Student: Which surface of the target does this antibody Fv cover?

Tutor: Mainly a helix and the neighbouring strands and loops of a helix-turn-helix transcriptional regulator from Burkholderiales, plus part of its C-terminal tail. Every structure here, and every verdict on binding, is computed rather than measured.

Student: Here is the target: MEKVLVTASEAAAMLSMGRSTFFRKVTQGDLPQPVKFGGVTRWRVDDIRAVGQASQPTMPSTHDAEADIAHGCTQP

And the starting design: VH: EVQLVQSGAEVKKPGSSVKVSCKASGGTFSKYVISWVRQAPGQGLEWMGVIYVVLDITDYAQKFQGRVTITADESTSTAYMELSSLRSEDTAVYYCARNIVSGGTRGIDYWGQGTLVTVSS VL: NFMLTQPHSVSESPGKTVTISCTRSSGSIGSNSVQWYQQRPGSAPTTVIYRNSYRRSGVPDRFSGSIDSSSNSASLTISGLKTEDEADYYCQSSESGSDPLVFGGGTKLTVL

This is the structural model for those sequences.
């Protein structure tokens, strides 16, 4: 059976990373954003595969710029 | 500047539920990761759970699994924590807090002012 | 699954230096960042140190944090003590890949 959508746990496993690490990277904009429907959050399998297949996908990194402007903690 | 403003103090009877709100401002709420932490009178800090707002994904401390529900409403930039089946030992100040997400750091950078929940008959 | 142990209280005179310890029961103190929070009486906690040794913006440079692998502990050091430093201090750490934040039991600092 071929899946179109995967759960967060499945997506993290496909990328060989911990669940919490996956959440943080998605939150930072470093990994594909989910689709949301009917109170569930899922990832397109093709988007997760594209992370592993592309040699160097360009992922916008907004967390450092926003952290410098918005946070009270100094970011490394 | 990021601010987290919580709802006011509550007095509850045993067996009831409480829902505390946490309104965020000063950043992009969808990118927030919000923990809830409580402190019983004269006691230390106890982590209850977290929500990743953009993901709408929660994780709960085992002690509270089955009694706590954490939600977020992006349209109002507000997180909520609901604790059910209240007992007197649930009397505490409840804090919402924003997690640090950058640099692999797992901690808190902003705290709400706290909400006292008193459970008494 | 680990605990962070702090002394229940410490005291010292104004102008002196105090160190608050935070010992990790299992796993290495160096494997995950340590944060320190200050809570003045009747107030919410505030973050003073993150990532072991970084001061939050606005925190005086007389506050410093460190870790020591040999004792498996973190330390918060406050030099030039002021009466305004009287507060409860909590350390906090975590496990890799895990959401729970683990707090130490807290230390009451009295400035006499």
């Amino acid at each position: 059976m071929e899946k179109v959508l995967v759960t967060a746990s499945e997506a993290a496993a496909m990328l060989s990373m911990g669940r919490s690490t996956f959440f943080r990277k998605v939150t930072q904009g470093d990994l594909p954003q989910p689709v949301k429907f009917g109170g569930v959050t899922r990832w397109r399998v093709d988007d997760i595969r594209a992370v592993g297949q592309a040699s160097q996908p360009t992922m916008p990194s907004t967390h450092d710029a926003e952290a410098d402007i918005a946070h009270g903690c100094t970011q490394p | 500047e990021v601010q987290l403003v919580q709802s006011g103090a509550e007095v509850k009877k045993p067996g009831s539920s409480v829902k505390v709100s946490c309104k965020a401002s000063g950043g992009t709420f969808s990118k927030y990761v919000i923990s809830w932490v409580r402190q019983a009178p004269g006691q230390g800090l106890e982590w209850m759970g977290v929500i990743y707002v953009v993901l709408d994904i929660t994780d709960y401390a085992q002690k509270f699994q089955g009694r706590v529900t954490i939600t977020a409403d992006e349209s109002t930039s507000t997180a909520y924590m609901e604790l059910s089946s209240l007992r007197s030992e649930d009397t505490a100040v409840y804090y919402c807090a924003r997690n640090i997400v950058s640099g692999g750091t797992r901690g808190i950078d902003y705290w709400g002012q706290g909400t006292l929940v008193t459970v008494s008959s | 699954n680990f605990m962070l142990t702090q002394p229940h209280s410490v005291s010292e005179s104004p102008g002196k230096t105090v160190t608050i310890s935070c010992t990790r029961s299992s796993g290495s103190i160096g494997s995950n960042s340590v944060q320190w929070y200050q809570q003045r009486p009747g107030s919410a906690p505030t973050t003073v140190i993150y990532r072991n040794s970084y001061r939050r913006s606005g925190v005086p440079d007389r506050f410093s944090g460190s870790i020591d692998s040999s004792s498996n502990s973190a330390s918060l050091t406050i030099s030039g003590l002021k009466t305004e430093d009287e507060a409860d201090y909590y350390c906090q750490s975590s496990e890799s890949g895990s959401d729970p934040l683990v707090f130490g039991g807290g230390t009451k600092l009295t400035v006499l």

Tutor: Numbering is sequential along each chain. Binder residues are marked heavy or light; all others belong to the target.

Student: Heavy Leu55 sits against Phe23, Val26, Pro34 and Trp43, with a backbone hydrogen bond to Thr41. Does heavy L55I push affinity up or down?

Tutor: Neither direction, the predictions suggest, so the starting design stays. The pose shifts and heavy Val54 meets Thr27, but isoleucine keeps the same partners, probably because it is equally large and hydrophobic.

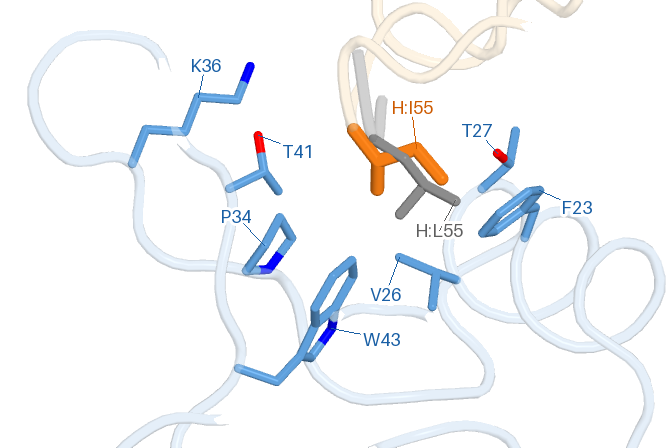
Heavy L55I near Phe23, Val26 and Trp43, with the old side chain gray, the new one orange and target residues blue. The close-ups each come from a single predicted structure, whose polar contacts are dashed; some don't hold up in repeat predictions, and the text doesn't count them.

Student: With heavy L55Y at that same hydrophobic patch, is binding stronger or weaker?

Tutor: Weaker, as predicted, so leucine stays. No reliable pose emerges, so it is only an inference that tyrosine is too bulky.

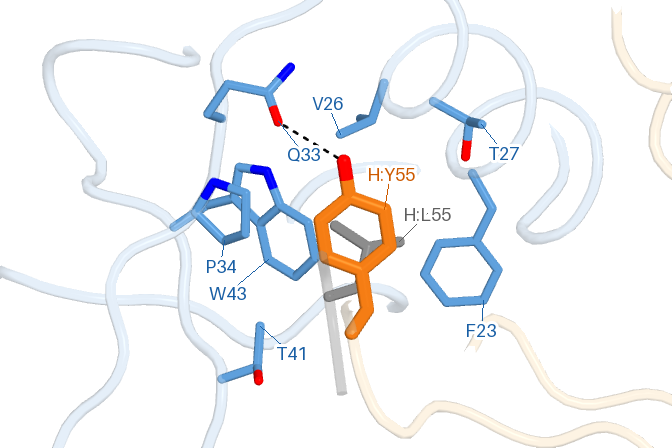
Heavy L55Y near Phe23, Val26, Pro34 and Trp43.

Student: Heavy Asp109 hydrogen-bonds to His71. Does heavy D109A strengthen or weaken the complex?

Tutor: It is predicted to do neither, and is dropped. Alanine only grazes Ile69, while heavy Ser102 gains a hydrogen bond to Asp68, perhaps offsetting the lost one.

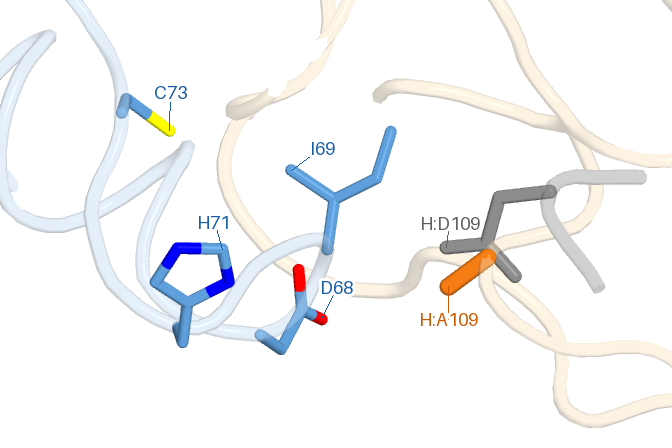
Heavy D109A near Asp68, Ile69 and His71.

Student: Heavy Gly26 has no lasting contact, and heavy Tyr110 rests on His71. Do heavy G26T and Y110H together tend to improve or spoil binding?

Tutor: They seem to do neither in the model, and aren't kept. The pose shifts and neither new residue holds the target, suggesting that the His71 contact is dispensable.

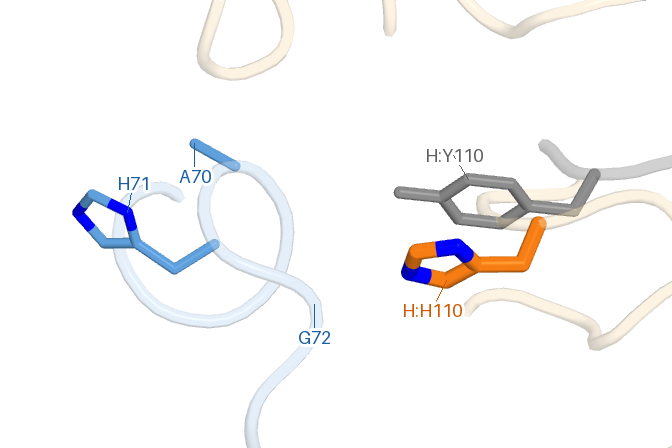
Heavy Y110H near Ala70, His71 and Gly72.

Student: Heavy Ile57 lies against Phe23, and heavy Gly104 brushes Arg24. Are heavy I57Q and G104D good or bad news?

Tutor: Good news: predicted binding rises greatly, making this the best design so far. Glutamine keeps Phe23, adds Ala8 and hydrogen-bonds to Arg19. Backbone bonds appear from heavy Thr58 to Arg19 and from heavy Gly103 to Arg24 and Gln28. Heavy Leu55 loses Pro34 and Thr41, and heavy Val101 its bond to Arg24.

A polar amide may suit Arg19 better than a hydrocarbon does, and aspartate, though it only brushes Arg24, may complement its charge. Neither substitution can take the credit alone.

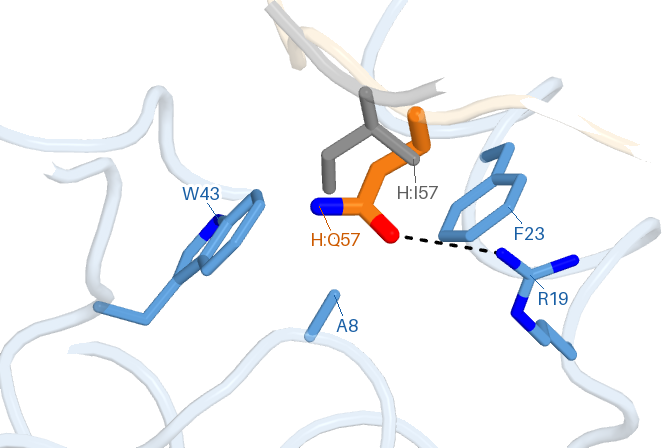
Heavy I57Q near Ala8, Arg19 and Phe23.

Student: Heavy Leu55 now touches Phe23, Val26 and Trp43. In this setting, does heavy L55I move affinity up or down?

Tutor: Up, by prediction, and it is carried forward. Those contacts persist, heavy Val54 gains Pro34, and heavy Lys31 loses its salt bridge to Glu66. Branching nearer the backbone may fit better now that the loop's contacts have changed: a substitution's value depends on its surroundings.

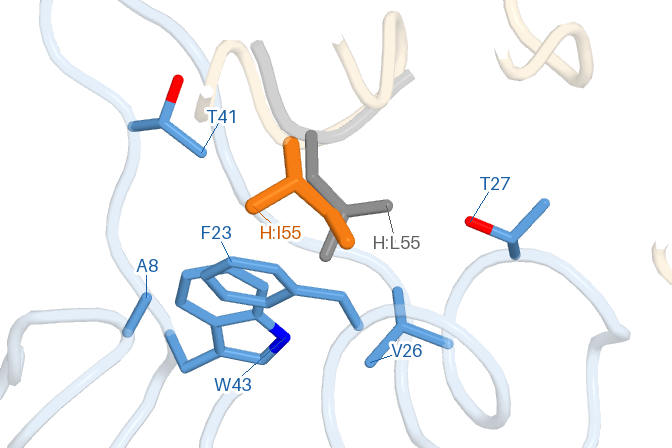
Heavy L55I near Ala8, Phe23, Val26 and Trp43.

Student: Heavy Arg106 hydrogen-bonds to Ser20 and lies against Arg24 despite their like charges; heavy Asp109 now touches Cys73. With heavy R106K and D109N, is binding stronger or weaker?

Tutor: Weaker in the model, so both are dropped. In a shifted pose, lysine keeps Arg24 but loses Ser20, and asparagine merely skims Asp68 and Ile69. Arginine's broad guanidinium group may make a bond that lysine cannot, though this trial doesn't isolate it.

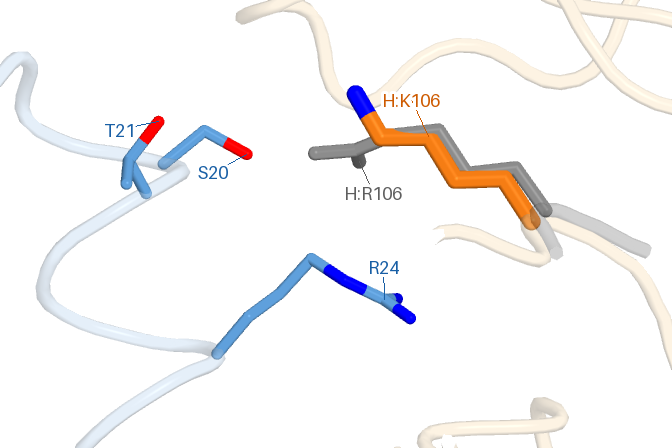
Heavy R106K near Ser20, Thr21 and Arg24.

Student: Heavy Ile100 touches Cys73 and makes a backbone bond to Arg24; light Arg51 grazes Gln75 and Pro76. Do heavy I100Y and light R51S strengthen or weaken the complex?

Tutor: They are predicted to weaken it severely, and are discarded. Tyrosine keeps the backbone bond but loses Cys73, and serine has no stable partner. The ring may be awkward for the loop, but these contacts hardly explain so large a drop.

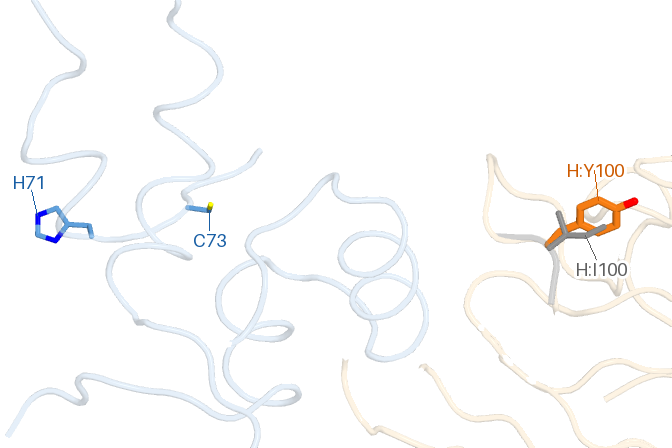
Heavy I100Y near His71 and Cys73.

Student: Heavy Val101 rests on Thr27 with a backbone bond to Gln28; light Tyr50 lies against Cys73 and hydrogen-bonds to Thr74. Do heavy V101Q and light Y50T improve or spoil binding?

Tutor: They spoil predicted binding, so neither stays. The pose shifts, glutamine scarcely reaches Gln28, and threonine makes no lasting contact. Lost packing and hydrogen bonds at either site could be responsible.

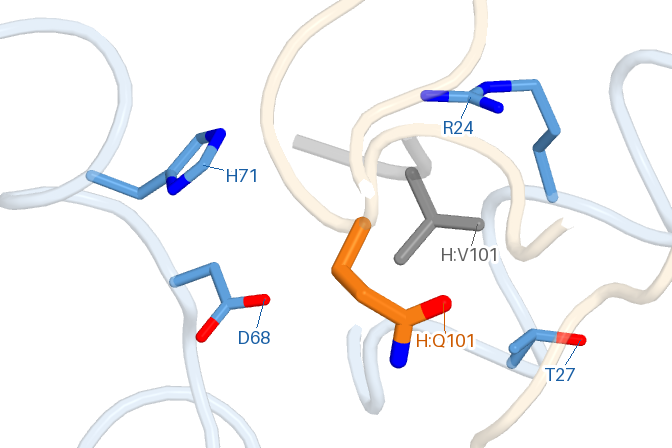
Heavy V101Q near Arg24 and Thr27.

Student: Heavy Gln57 engages Arg19 and Phe23, while heavy Ser102 skims Arg24 and Gln28. Are heavy Q57L and S102R good or bad news?

Tutor: Bad news: modelled binding suffers, and both are dropped. Leucine keeps Phe23 but cannot hydrogen-bond to Arg19, and arginine makes only glancing contacts. A hydrocarbon beside Arg19, or extra positive charge near Arg24, may be unfavorable.

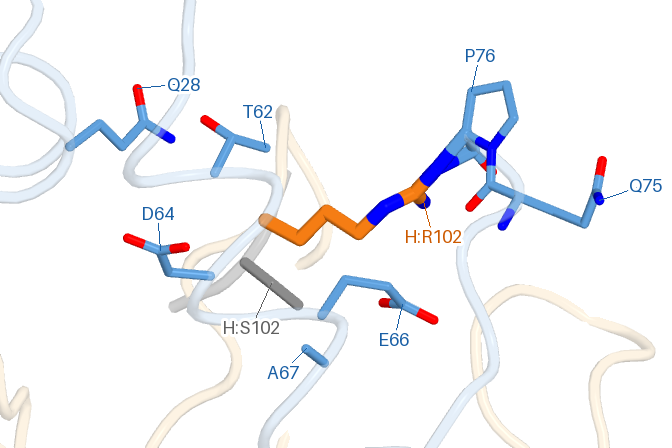
Heavy S102R near Gln28, Gln75 and Pro76.

Student: Heavy Tyr52 hydrogen-bonds to Ser20 and lies against Phe23 and Arg24; light Ser57 has no regular partner. Do heavy Y52N and light S57Y push affinity up or down?

Tutor: Far down, by prediction, so neither is kept. The binder adopts a different pose, with asparagine at Thr27 and Gln33 and the new tyrosine on His71. Losing the ring that braced against the helix is a plausible cause, though the light substitution may contribute.

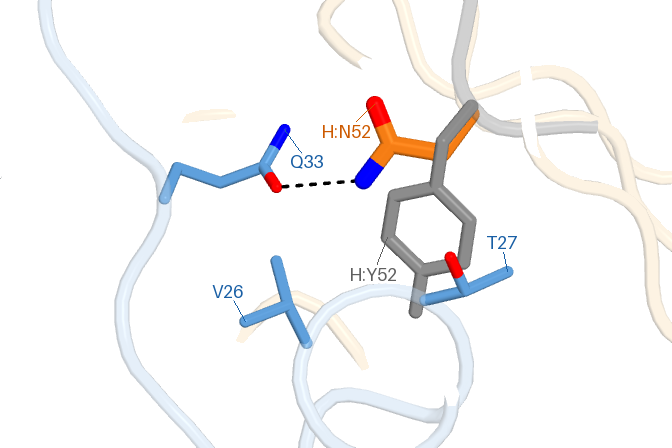
Heavy Y52N near Val26, Thr27 and Gln33, with the old binder laid onto the new pose.

Student: Heavy Val54 touches Pro34 and makes a backbone bond to Lys36; heavy Ile55 sits on Phe23, Val26 and Trp43. With heavy V54L and I55V, is binding stronger or weaker?

Tutor: Stronger, as computed, and this becomes the best design so far. All those contacts survive, and leucine also reaches Val26. Enlarging one side chain while trimming its neighbour probably fits the hydrophobic patch more closely.

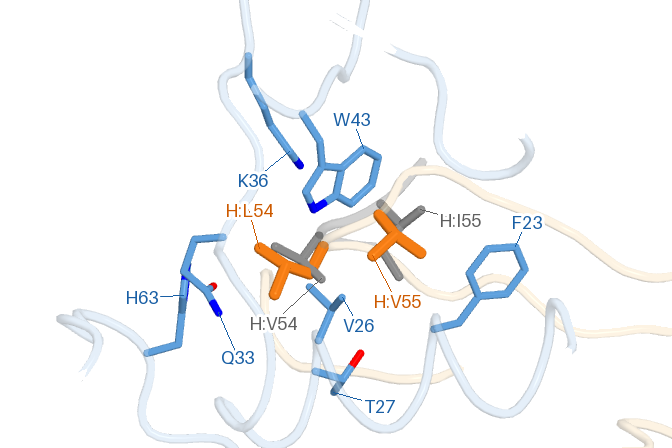
Heavy V54L and I55V near Phe23, Val26, Lys36 and Trp43.

Student: Heavy Val55 now occupies that patch, and light Tyr54 rests on Gln75. Do heavy V55I and light Y54E strengthen or weaken the complex?

Tutor: They weaken the modelled complex and are dropped. Isoleucine keeps the same partners, but heavy Leu54 loses Pro34, heavy Val53 loses its backbone bond to Lys36, and glutamate leaves Gln75. The extra bulk may crowd the loop beside heavy Leu54, although the lost tail contact could also count.

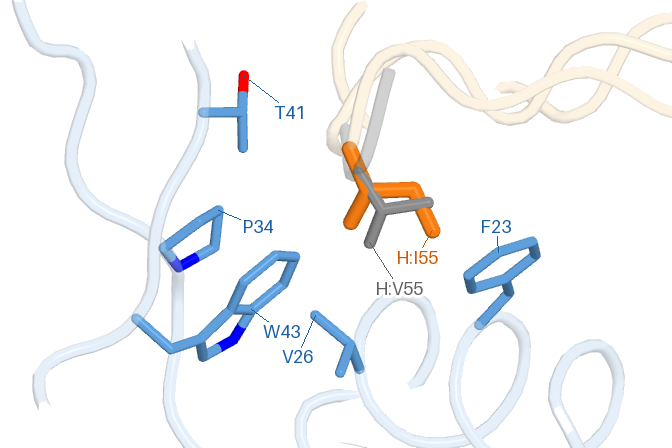
Heavy V55I near Phe23, Val26, Pro34 and Trp43.

Student: Heavy Tyr32 has no lasting contact, and heavy Ser102 brushes Arg24, Gln28 and Pro76. Do heavy Y32F and S102I improve or spoil binding?

Tutor: Seemingly neither, in the predictions, so they aren't kept. Phenylalanine stays unengaged, while isoleucine meets Ala65 and Ile69. Extra packing against the tail may be worth little.

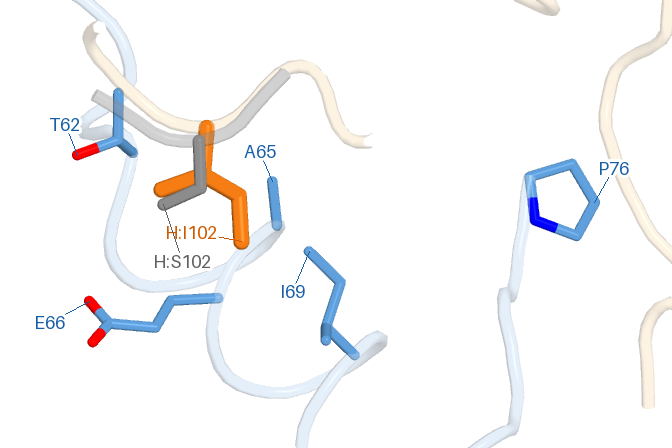
Heavy S102I near Ala65, Glu66 and Ile69.

Student: Heavy Thr58 makes a backbone bond to Arg19, and light Tyr54 still touches Gln75. Are heavy T58W and light Y54S good or bad news?

Tutor: Neutral news for predicted binding, and the design stays as it is. Tryptophan keeps the bond, which needs no particular side chain. Serine loses Gln75 while light Tyr50 picks up Thr74, so tail contacts may be interchangeable.

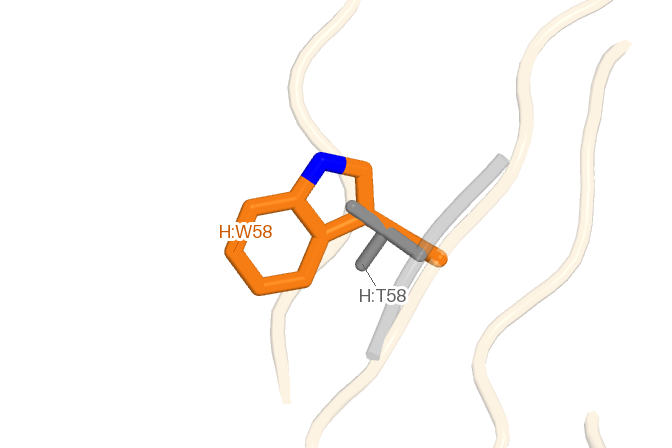
Heavy T58W, with no target residue close enough to be drawn.

Student: Light Tyr50 only grazes Gln75 in the best design so far, and light Arg55 has no stable partner. Do light Y50A and R55H push affinity up or down?

Tutor: Neither direction, as modelled, so both are set aside. The pose shifts, alanine loses touch, histidine skims Cys73 and Thr74, and heavy Ile100 meets Ile69. That tyrosine appears dispensable here.

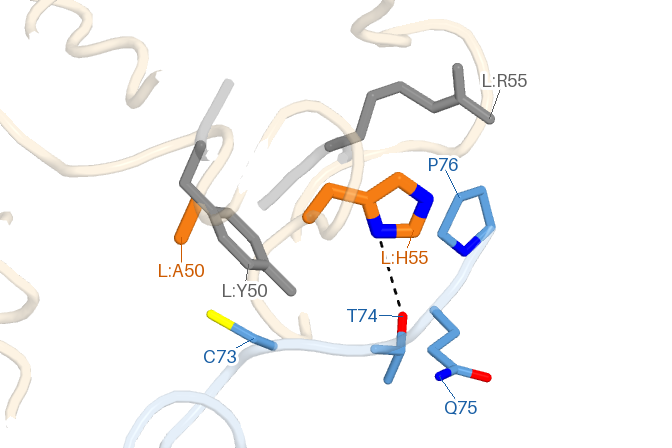
Light R55H and Y50A near Cys73, Thr74 and Gln75.

Student: Heavy Val55 contacts Phe23, Val26 and Trp43, and heavy Thr58 bonds to Arg19. With heavy V55L and T58S, is binding stronger or weaker?

Tutor: Weaker, by prediction, so neither stays. Leucine keeps the patch, but serine scarcely reaches Arg19, and heavy Val53 again loses its bond to Lys36. Crowding beside heavy Leu54, a looser backbone at the serine, or both could explain it.

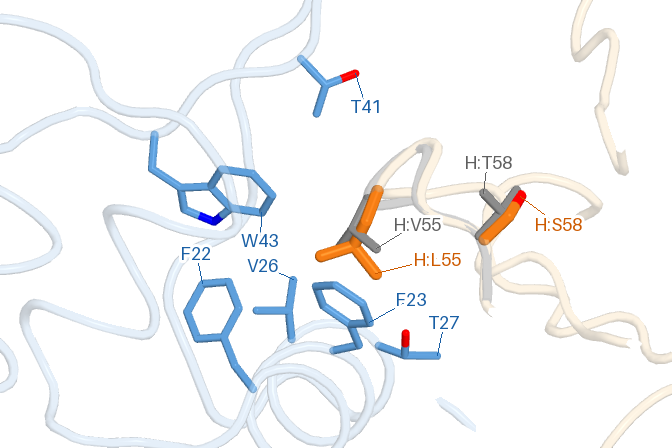
Heavy V55L and T58S near Phe23, Val26 and Trp43.

Student: Heavy Tyr32 remains unengaged, while heavy Gln57 touches Ala8 and Phe23 and bonds to Arg19. Do heavy Y32T and Q57G strengthen or weaken the complex?

Tutor: They are computed to do neither, and aren't kept. Threonine finds no partner, glycine only brushes Phe23, and heavy Tyr52 loses its bond to Ser20. The contacts don't explain why this is tolerated, and it cautions against calling the glutamine essential.

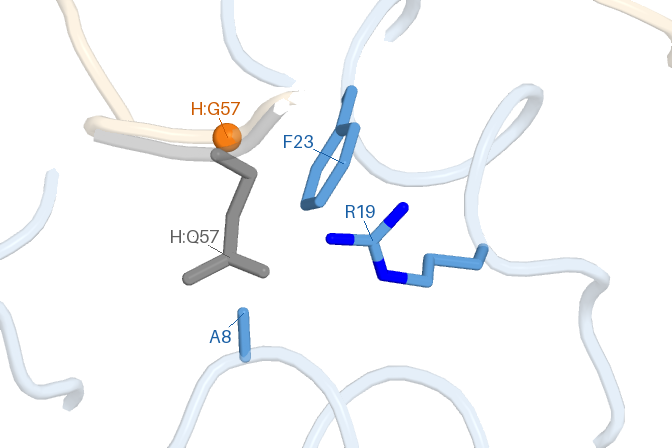
Heavy Q57G near Ala8, Arg19 and Phe23.

Student: Which design ranks best overall?

Tutor: The one carrying heavy V54L, L55V, I57Q and G104D. It has a confidently modelled interface and is predicted to bind far better than the start: VH: EVQLVQSGAEVKKPGSSVKVSCKASGGTFSKYVISWVRQAPGQGLEWMGVIYVLVDQTDYAQKFQGRVTITADESTSTAYMELSSLRSEDTAVYYCARNIVSGDTRGIDYWGQGTLVTVSS VL: NFMLTQPHSVSESPGKTVTISCTRSSGSIGSNSVQWYQQRPGSAPTTVIYRNSYRRSGVPDRFSGSIDSSSNSASLTISGLKTEDEADYYCQSSESGSDPLVFGGGTKLTVL

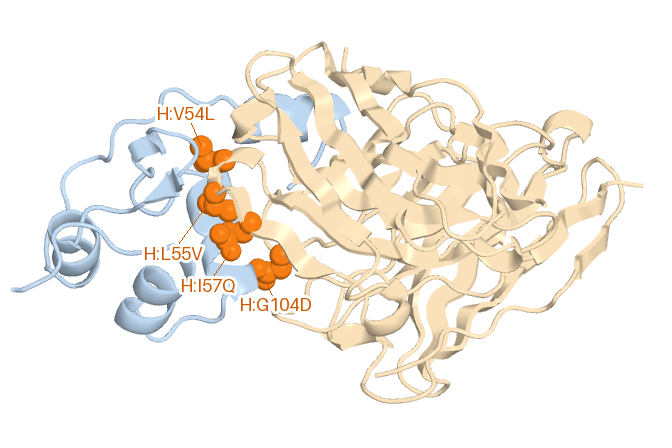
The whole final complex, with the target pale blue, the binder pale orange and side chains that differ from the start as orange spheres.

Student: So what does this target want from a binder?

Tutor: The predictions favor aliphatic side chains on the patch formed by Phe23, Val26, Pro34 and Trp43. Heavy positions 54 and 55 are best sized together, as leucine and valine, with the loop's backbone bonded to Lys36. Beside the positive Arg19 and Arg24, they favor the polar pair of heavy Gln57 and Asp104, although glycine can replace that glutamine in one pairing.

They also favor keeping heavy Tyr52 and Arg106 against Ser20 and Arg24, and the aliphatic heavy Ile100 and Val101 with their backbone bonds to the helix, though that evidence comes from paired substitutions. Tail contacts often appear replaceable.

The things to avoid are tyrosine at heavy 55, or anything larger than valine there beside heavy Leu54, and, with the same caution about pairs, losing the ring at heavy 52, adding one at heavy 100, or combining leucine at heavy 57 with more positive charge near Arg24.